Designing a nanobody against a ChsH2 OB-fold protein

A methionine, with its flexible, oily side chain, sits on a strand in the binding site of this target, a ChsH2 C-terminal OB-fold domain-containing protein from Burkholderiales. Around it lie more strands, some loops and a stretch of helix. The binder is a nanobody of 118 residues. All structures and binding effects here are computed, and none is measured.

Target sequence: MSLNTIAAGASPLALFRDYLQRGELAYQFDAASGQPVFFPRVIAPGTGNAVEWRVSGGKGTVHAATVISPRGEPPYNVVLVDMDEGFRLMSRVEEVPADAVRIGMRVRSRVHPLGDGAAPYVVFVPEAT

Starting nanobody: EVQLQESGGGLVQAGGSLRLSCAASGSISSDDFMGWYRQAPGKQREVVAVINRDGNTLYVDSVKGRFTISRDNAKNTVYLQMNSLKPEDTAVYYCNVAFGFLLEPDEWGKGTLVTVSS

In silico complex, binder last:
Amino acid sequence: MSLNTIAAGASPLALFRDYLQRGELAYQFDAASGQPVFFPRVIAPGTGNAVEWRVSGGKGTVHAATVISPRGEPPYNVVLVDMDEGFRLMSRVEEVPADAVRIGMRVRSRVHPLGDGAAPYVVFVPEAT
Amino acid sequence: EVQLQESGGGLVQAGGSLRLSCAASGSISSDDFMGWYRQAPGKQREVVAVINRDGNTLYVDSVKGRFTISRDNAKNTVYLQMNSLKPEDTAVYYCNVAFGFLLEPDEWGKGTLVTVSS
């Protein structure tokens, strides 16, 4: 079954975060068009398109990158990542110097565990090979 | 809650320029990016460019060097200057927040249509 069993009325964001709680990066798939859907959409329900939840393999390629240098804090990067499943998301790459991220770099997703009341979130690290 | 209104679209010849505007009402977090997105016929909506309050920007490859995103924090307004327009830039353009590392919002405006004729 591709649909989440969470009760009717749960927002797509709540469903996505439930997958993250389990360490999974989920996306939606429109079987009628054969295309992934990201971010999770409210507009899909009731449109006649079947939307299935799927779990990404977590592999992707950096499409765009920039470095942010906040005053008084270490720099960090912000990236757009093209996931192998055909959807794109905005995140950052960790475990490298902020300015070492390159367009075309292969990355894999990592879900940061829940902190003190904070929602889990997805970042990327360089692929091991 | 943020309400966003896009304007500035129109019909333009290839090689031409347009400037899109996005007026925001409500509060935008200092850590959030604002973004321009577009949806071409038969395609899903895609990000084009994002900008944070400090002016840091990120562009998709297909528009880098041709489009410039900017913002006026005092007016709560984000702009997209589009130069050297190509027919493949034809789309409905939307603005919205881009929440941190993770999420687009659920709610979208009507957008503004840009048509680039060859």
């Amino acid at each position: 079954m591709s649909l989440n069993t969470i009760a009717a009325g749960a927002s797509p964001l709540a469903l996505f975060r439930d997958y993250l709680q389990r360490g999974e990066l989920a996306y939606q798939f429109d079987a009628a068009s054969g295309q992934p859907v990201f971010f999770p959409r409210v507009i899909a329900p009731g449109t006649g398109n079947a939307v299935e939840w799927r779990v990404s393999g977590g592999k992707g390629t950096v499409h765009a990158a920039t470095v942010i240098s906040p005053r008084g804090e270490p720099p960090y990067n912000v990236v757009l990542v093209d996931m192998d499943e055909g959807f794109r998301l905005m995140s950052r790459v960790e475990e490298v110097p902020a300015d070492a991220v390159r367009i075309g770099m292969r990355v894999r997703s990592r879900v940061h565990p829940l902190g003190d009341g904070a929602a889990p979130y997805v970042v990327f690290v360089p692929e091991a090979t | 809650e943020v309400q966003l209104q896009e304007s500035g679209g129109g019909l333009v010849q290839a090689g031409g320029s347009l400037r899109l505007s996005c007026a925001a009402s409500g509060s935008i977090s200092s850590d959030d990016f604002m973004g321009w997105y577009r949806q071409a016929p038969g395609k899903q909506r895609e990000v084009v460019a994002v900008i944070n309050r400090d002016g840091n920007t990120l562009y998709v490859d297909s528009v880098k060097g041709r489009f410039t995103i900017s913002r006026d924090n005092a007016k709560n307004t984000v702009y997209l200057q589009m130069n050297s327009l190509k027919p493949e830039d034809t789309a409905v353009y939307y603005c919205n927040v881009a929440f941190g590392f993770l999420l687009e919002p659920d709610e979208w405006g009507k957008g503004t249509l840009v048509t680039v004729s060859s």

Numbering runs sequentially along each chain and follows no antibody scheme. The methionine is target M90. Each candidate is made from the parent, the best design up to that point, and compared with it.

1. The binder's L58, in CDR2, nestles among target strand residues A64, A65, T66, V78, V79 and L80. Does L to F at position 58 give better predicted affinity than the parent has? Result: No, much poorer, and the parent stays. The candidate has no reliable modelled pose, so its contacts are unknown. A rigid ring may be too bulky for the space that leucine fills.

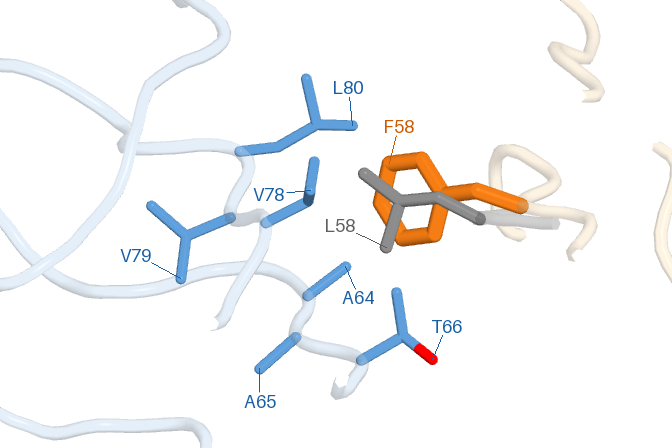
L to F at position 58 beside target A64, A65, T66, V78, V79 and L80, with the old side chain gray, the new one orange and the target's residues blue. Here and below, any dashes link polar atoms that lie close in one sampled model; a bond that most other predictions lack is treated as absent in the text.

2. G100, in the binder's CDR3, only grazes target M90. What verdict does G to P at position 100 earn for predicted binding? Result: Favourable; it goes up, and the mutation is carried forward. Proline also just grazes M90, so contacts at this position do not explain the gain. Glycine is very flexible and proline restricts the backbone, which may help hold the loop in a shape suited to the target.

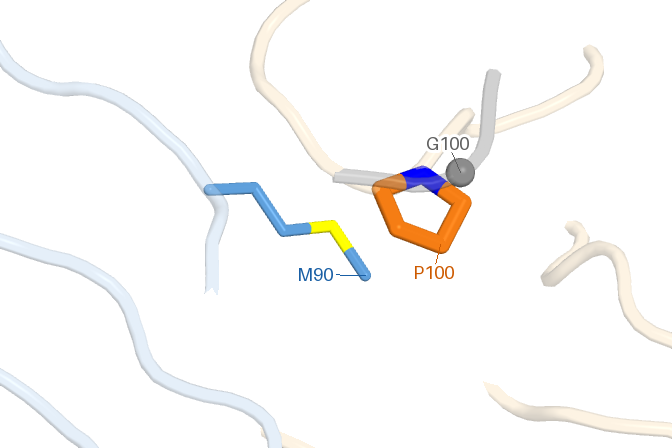
G to P at position 100, with target M90.

3. The binder's Y59, in CDR2, brushes target A64, while L103 in CDR3 rests against target L13 and F39. Does Y to M at position 59, with L to H at position 103, reduce predicted affinity? Result: Yes, it reduces it, and both are dropped. M59 still brushes A64. H103 trades the hydrophobic contacts for a hydrogen bond involving the backbone with target R17, and binder P105 now meets L13. Binder Q44 loses its hydrogen bond to the target's F38 backbone, and binder F101 loses its backbone bond with M90 and its contact with S91. A polar residue at 103 may unsettle the loop, though neither mutation is tested alone.

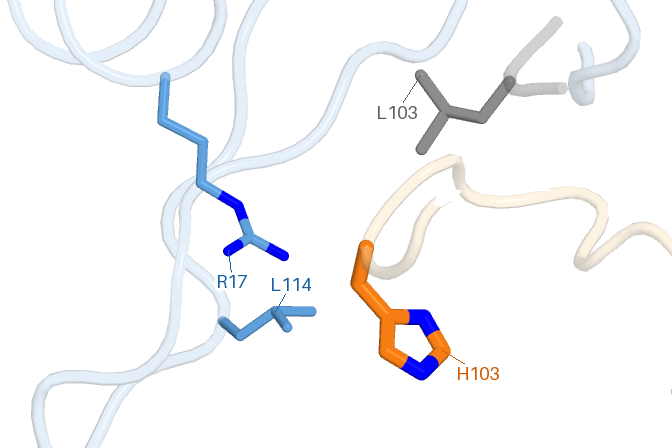
L to H at position 103, with the old binder laid onto the new pose and target R17 and L114 drawn.

4. P105, in the binder's CDR3, has no lasting contact with the target. Does P to A at position 105 improve on the parent's predicted affinity? Result: No, it is about equal, and proline stays. Alanine makes no lasting contact either. Neither the side chain nor the stiffness of proline seems to matter much here.

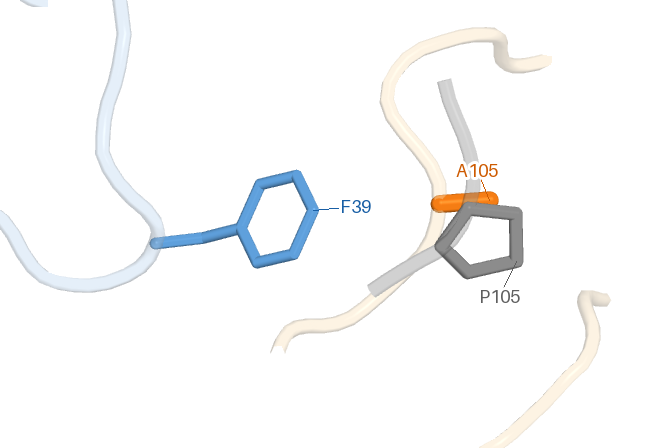
P to A at position 105, with target F39.

5. The binder's N56, in CDR2, leans on target I68. What is the verdict on N to Q at position 56? Result: Unfavourable; predicted binding goes down, and the parent stays. Glutamine keeps the I68 contact and adds a hydrogen bond to the backbone of target V67, while binder F101 loses touch with target V123. These contacts do not clearly explain the drop. Holding a longer, more flexible side chain in place may cost more than the bond returns.

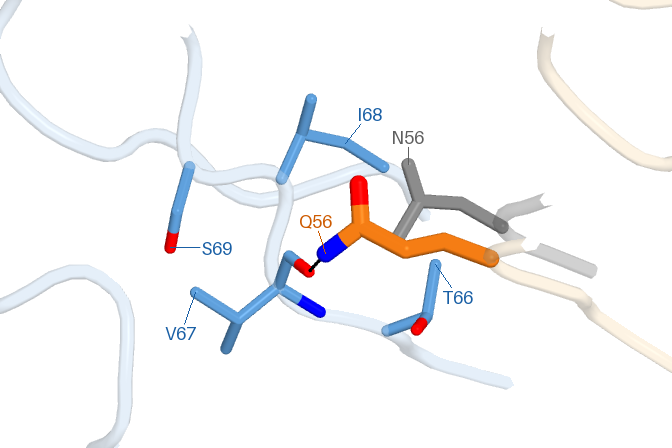
N to Q at position 56, with target T66, V67, I68 and S69.

6. In CDR3, the binder's F99 skims target M90, and L102 lies against target F16, F38, L89 and V122. Does F to K at position 99, with L to K at position 102, lower predicted affinity? Result: No, it leaves it about as it is, and neither is kept. K99 still skims M90, K102 has no steady partner, and binder F101 loses V123. It is surprising that giving up this hydrophobic patch costs so little, and the contacts do not say why. Leucine may be contributing little, or the two mutations may offset each other.

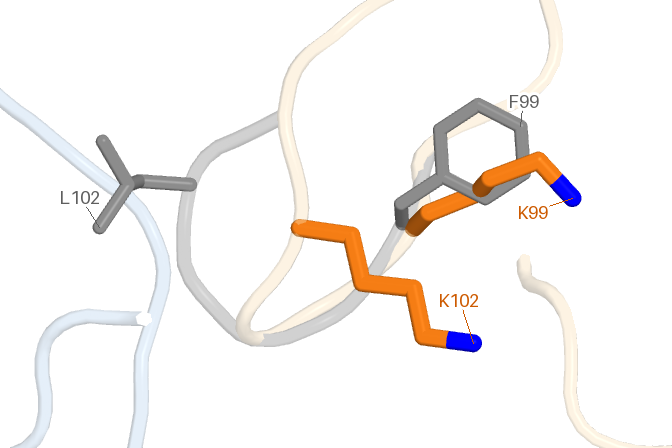
F to K at position 99 and L to K at position 102, with the old binder laid onto the new pose and no target residue close enough to draw.

7. E104, in the binder's CDR3, lies against target loop residue F39. Does E to L at position 104 give better predicted affinity than the parent has? Result: No, far poorer, and glutamate stays. Leucine finds no steady contact, and the interface rearranges. Binder F101, L103 and P105 pick up target V78, A119 and L13 respectively, but F101 loses V123 and its backbone bond with M90, and binder Q44 loses its bond to the F38 backbone. The negative charge may help position the loop, since the positively charged target R41 is close to F39 in the chain.

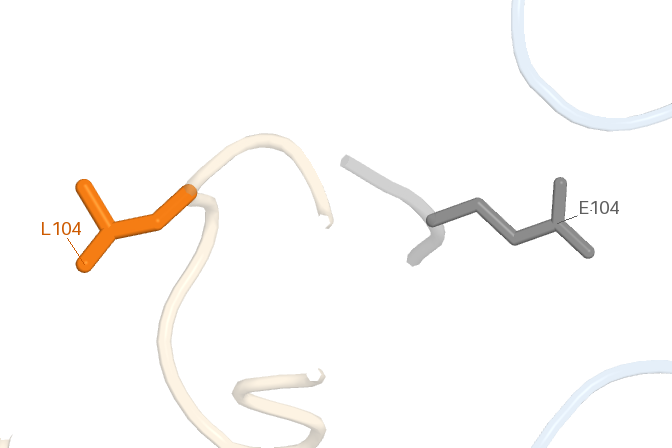
E to L at position 104, with the old binder laid onto the new pose and no target residue near enough to draw.

8. In the current parent, binder L58 touches target A64, A65, T66, V78 and L80. What verdict does L to R at position 58 earn? Result: Strongly unfavourable; predicted binding falls steeply, and the mutation is dropped. No trustworthy pose emerges. Arginine is long and charged, and this largely nonpolar patch probably offers nothing to repay the loss of its surrounding water.

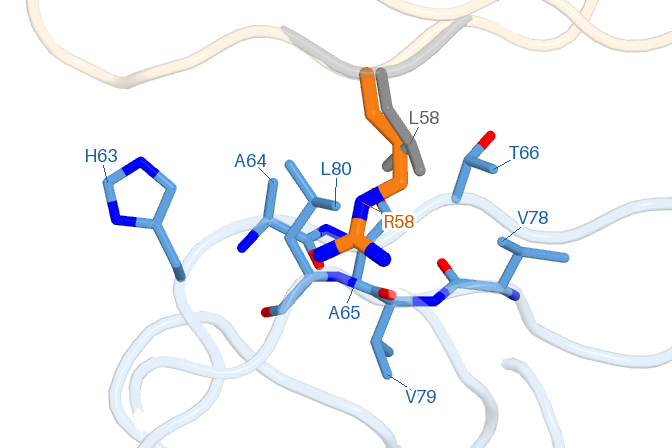
L to R at position 58, with the candidate laid onto the parent's pose among target H63, A64, A65, T66, V78, V79 and L80.

9. The binder's L103 touches target L13 on the helix and F39 on a loop. Does L to F at position 103 reduce predicted affinity? Result: No, it stays about the same, and leucine is retained. Phenylalanine meets the same partners, while binder F101 loses V123. This spot seems to have room for a larger hydrophobic side chain without rewarding it.

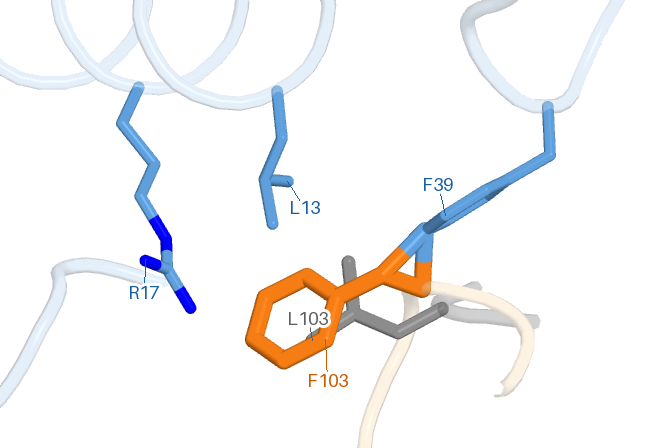
L to F at position 103, with target L13, R17 and F39.

10. The binder's F33, in CDR1, covers target I68, V78 and M90, and its F99 has only a glancing contact with M90. Does F to G at position 33, with F to M at position 99, give better predicted affinity? Result: No, much poorer, and both are dropped. G33 has no steady contact, M99 remains marginal, and binder N52 now touches I68. Removing a ring from a hydrophobic surface is the likelier cause, although the pairing leaves that unproven.

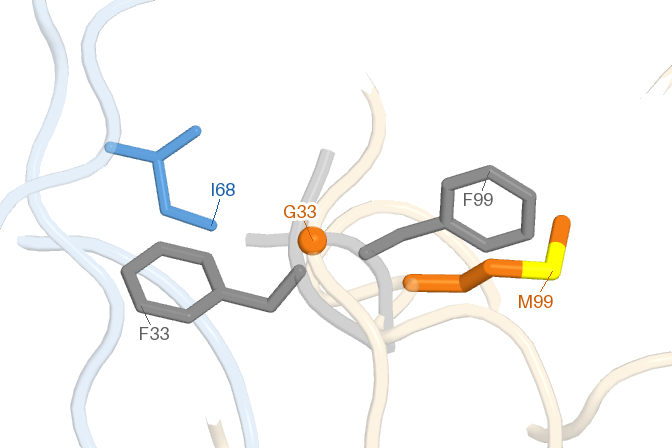
F to G at position 33 and F to M at position 99, with the old binder laid onto the new pose and target I68 drawn.

11. Binder N56 still rests against target I68. How does N to S at position 56 rate for predicted binding? Result: Neutral; it is essentially flat, and asparagine stays. Serine gives up I68, which binder N52 takes over, and forms a hydrogen bond to the target's V67 backbone. Glutamine makes that bond too and fares worse, so the bond alone seems to bring no advantage, and a short side chain may simply fit more easily.

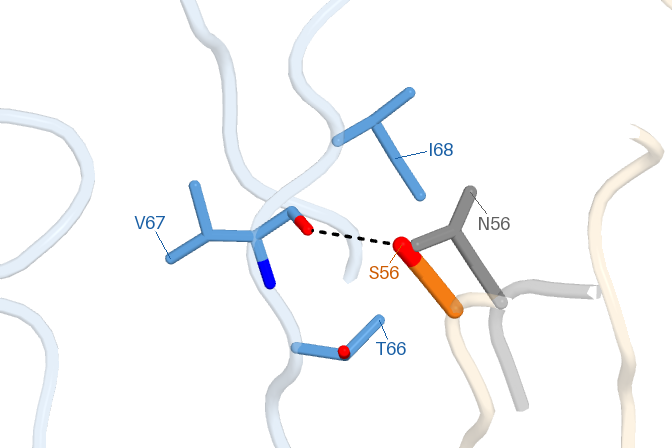
N to S at position 56, with target T66, V67 and I68.

12. Binder L58 sits against target A64, A65, T66, V78 and L80. Does L to G at position 58 reduce predicted affinity? Result: Yes, greatly, and the parent stays. The candidate cannot be placed on the target with confidence. Glycine would leave the space empty and loosen the backbone, which suggests that leucine serves as an anchor.

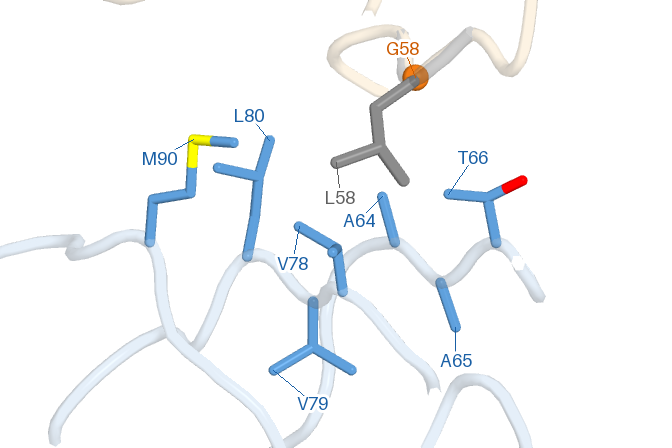
L to G at position 58, with the candidate laid onto the parent's pose near target A64, A65, T66, V78, V79, L80 and M90.

13. The binder's F101 touches target S91, R92, Y121 and V123 and shares a backbone hydrogen bond with M90, while L102 touches target F16, F38, L89 and V122. Does F to L at position 101, with L to H at position 102, give better predicted affinity than the parent has? Result: Yes, better, and both are carried forward. L101 keeps S91, R92 and Y121. H102 lies against F16, L89, Y121 and V122, takes over the backbone bond with M90 and hydrogen bonds to the V122 backbone. Binder P100 gains a backbone bond with S91, and binder V50 contacts M90. The loop appears to pair more fully with the target strand, with histidine supplying both a flat ring and a polar group. Neither mutation can be credited alone.

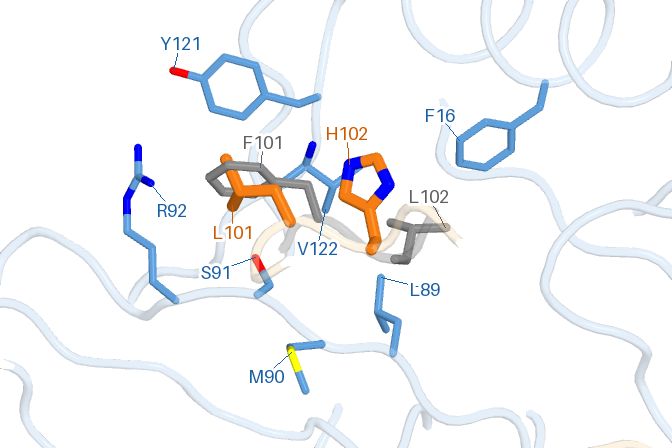
F to L at position 101 and L to H at position 102, with target F16, L89, M90, S91, R92, Y121 and V122.

14. A98, in the binder's CDR3, scarcely reaches target M90. What verdict does A to V at position 98 earn? Result: Favourable; predicted binding goes up, and this candidate becomes the parent. Valine makes firm contact with M90. Binder H102 also gains target F38, while binder V47 loses target L80. The extra methyl groups probably fill a small gap beside the methionine.

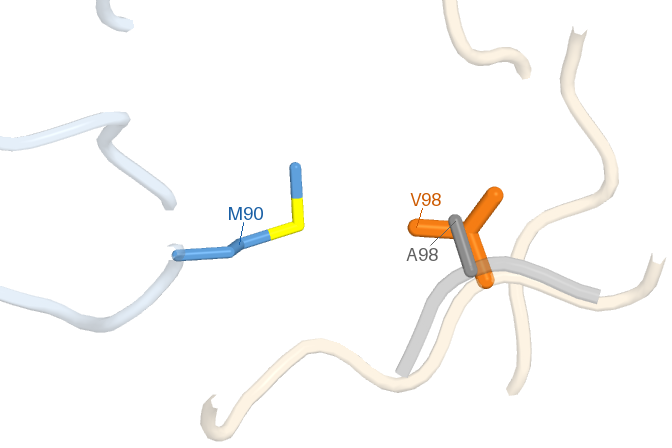
A to V at position 98, with target M90.

15. In this parent, binder L58 contacts target A64, A65, T66, V78, V79 and L80. Does L to F at position 58 reduce predicted affinity in this setting? Result: Yes, it reduces it, and leucine stays. This time there is a pose: the ring keeps A64, T66, V78 and L80 and reaches M90, but loses A65 and V79, while binder V47 regains L80. The drop is smaller than in candidate 1, perhaps because the altered CDR3 holds the binder in place, but the ring still seems a poorer fit than leucine.

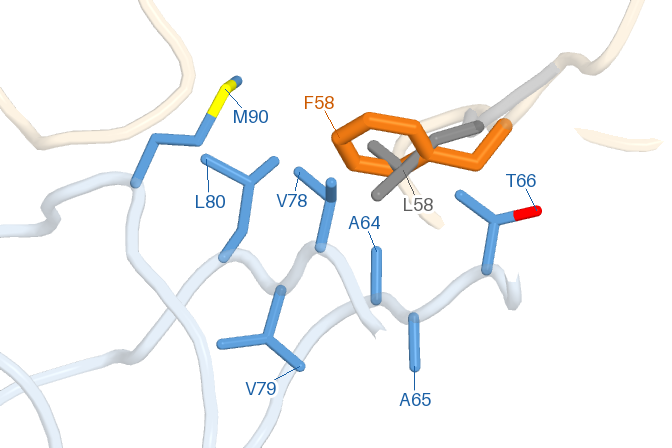
L to F at position 58, with target A64, A65, T66, V78, V79, L80 and M90.

The best design overall is candidate 14, predicted to bind far better than the starting nanobody and with a confidently modelled interface. It carries A to V at position 98, G to P at position 100, F to L at position 101 and L to H at position 102.

Final nanobody: EVQLQESGGGLVQAGGSLRLSCAASGSISSDDFMGWYRQAPGKQREVVAVINRDGNTLYVDSVKGRFTISRDNAKNTVYLQMNSLKPEDTAVYYCNVVFPLHLEPDEWGKGTLVTVSS

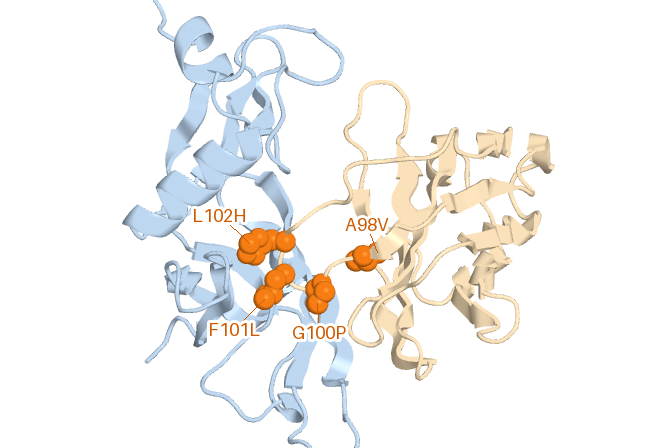
The whole final complex, with the target pale blue, the binder pale orange and the side chains that differ from the start as orange spheres.

What does this target want from a binder? The predictions favor hydrophobic side chains of well-matched size on its strands. Leucine at binder position 58 suits the patch around target A64, V78 and L80, and a ring at 33 probably matters for covering I68 and V78. Beside it, binder T57 and D61 make backbone hydrogen bonds with target T66 and H63.

In CDR3, the predictions favor valine at 98 against target M90, proline at 100, and leucine at 101 together with histidine at 102, a stretch that hydrogen bonds to the target backbone at M90, S91 and V122. Position 103 accepts leucine or phenylalanine against target F39. Glutamate is favored at 104, where it forms a salt bridge with target R41 in the final model. Position 56 tolerates a short polar residue, and 105 tolerates alanine.

The predictions argue against phenylalanine, arginine or glycine at 58, leucine at 104 and glutamine at 56. Glycine at 33 and histidine at 103 also look best avoided, though each is seen only alongside another mutation.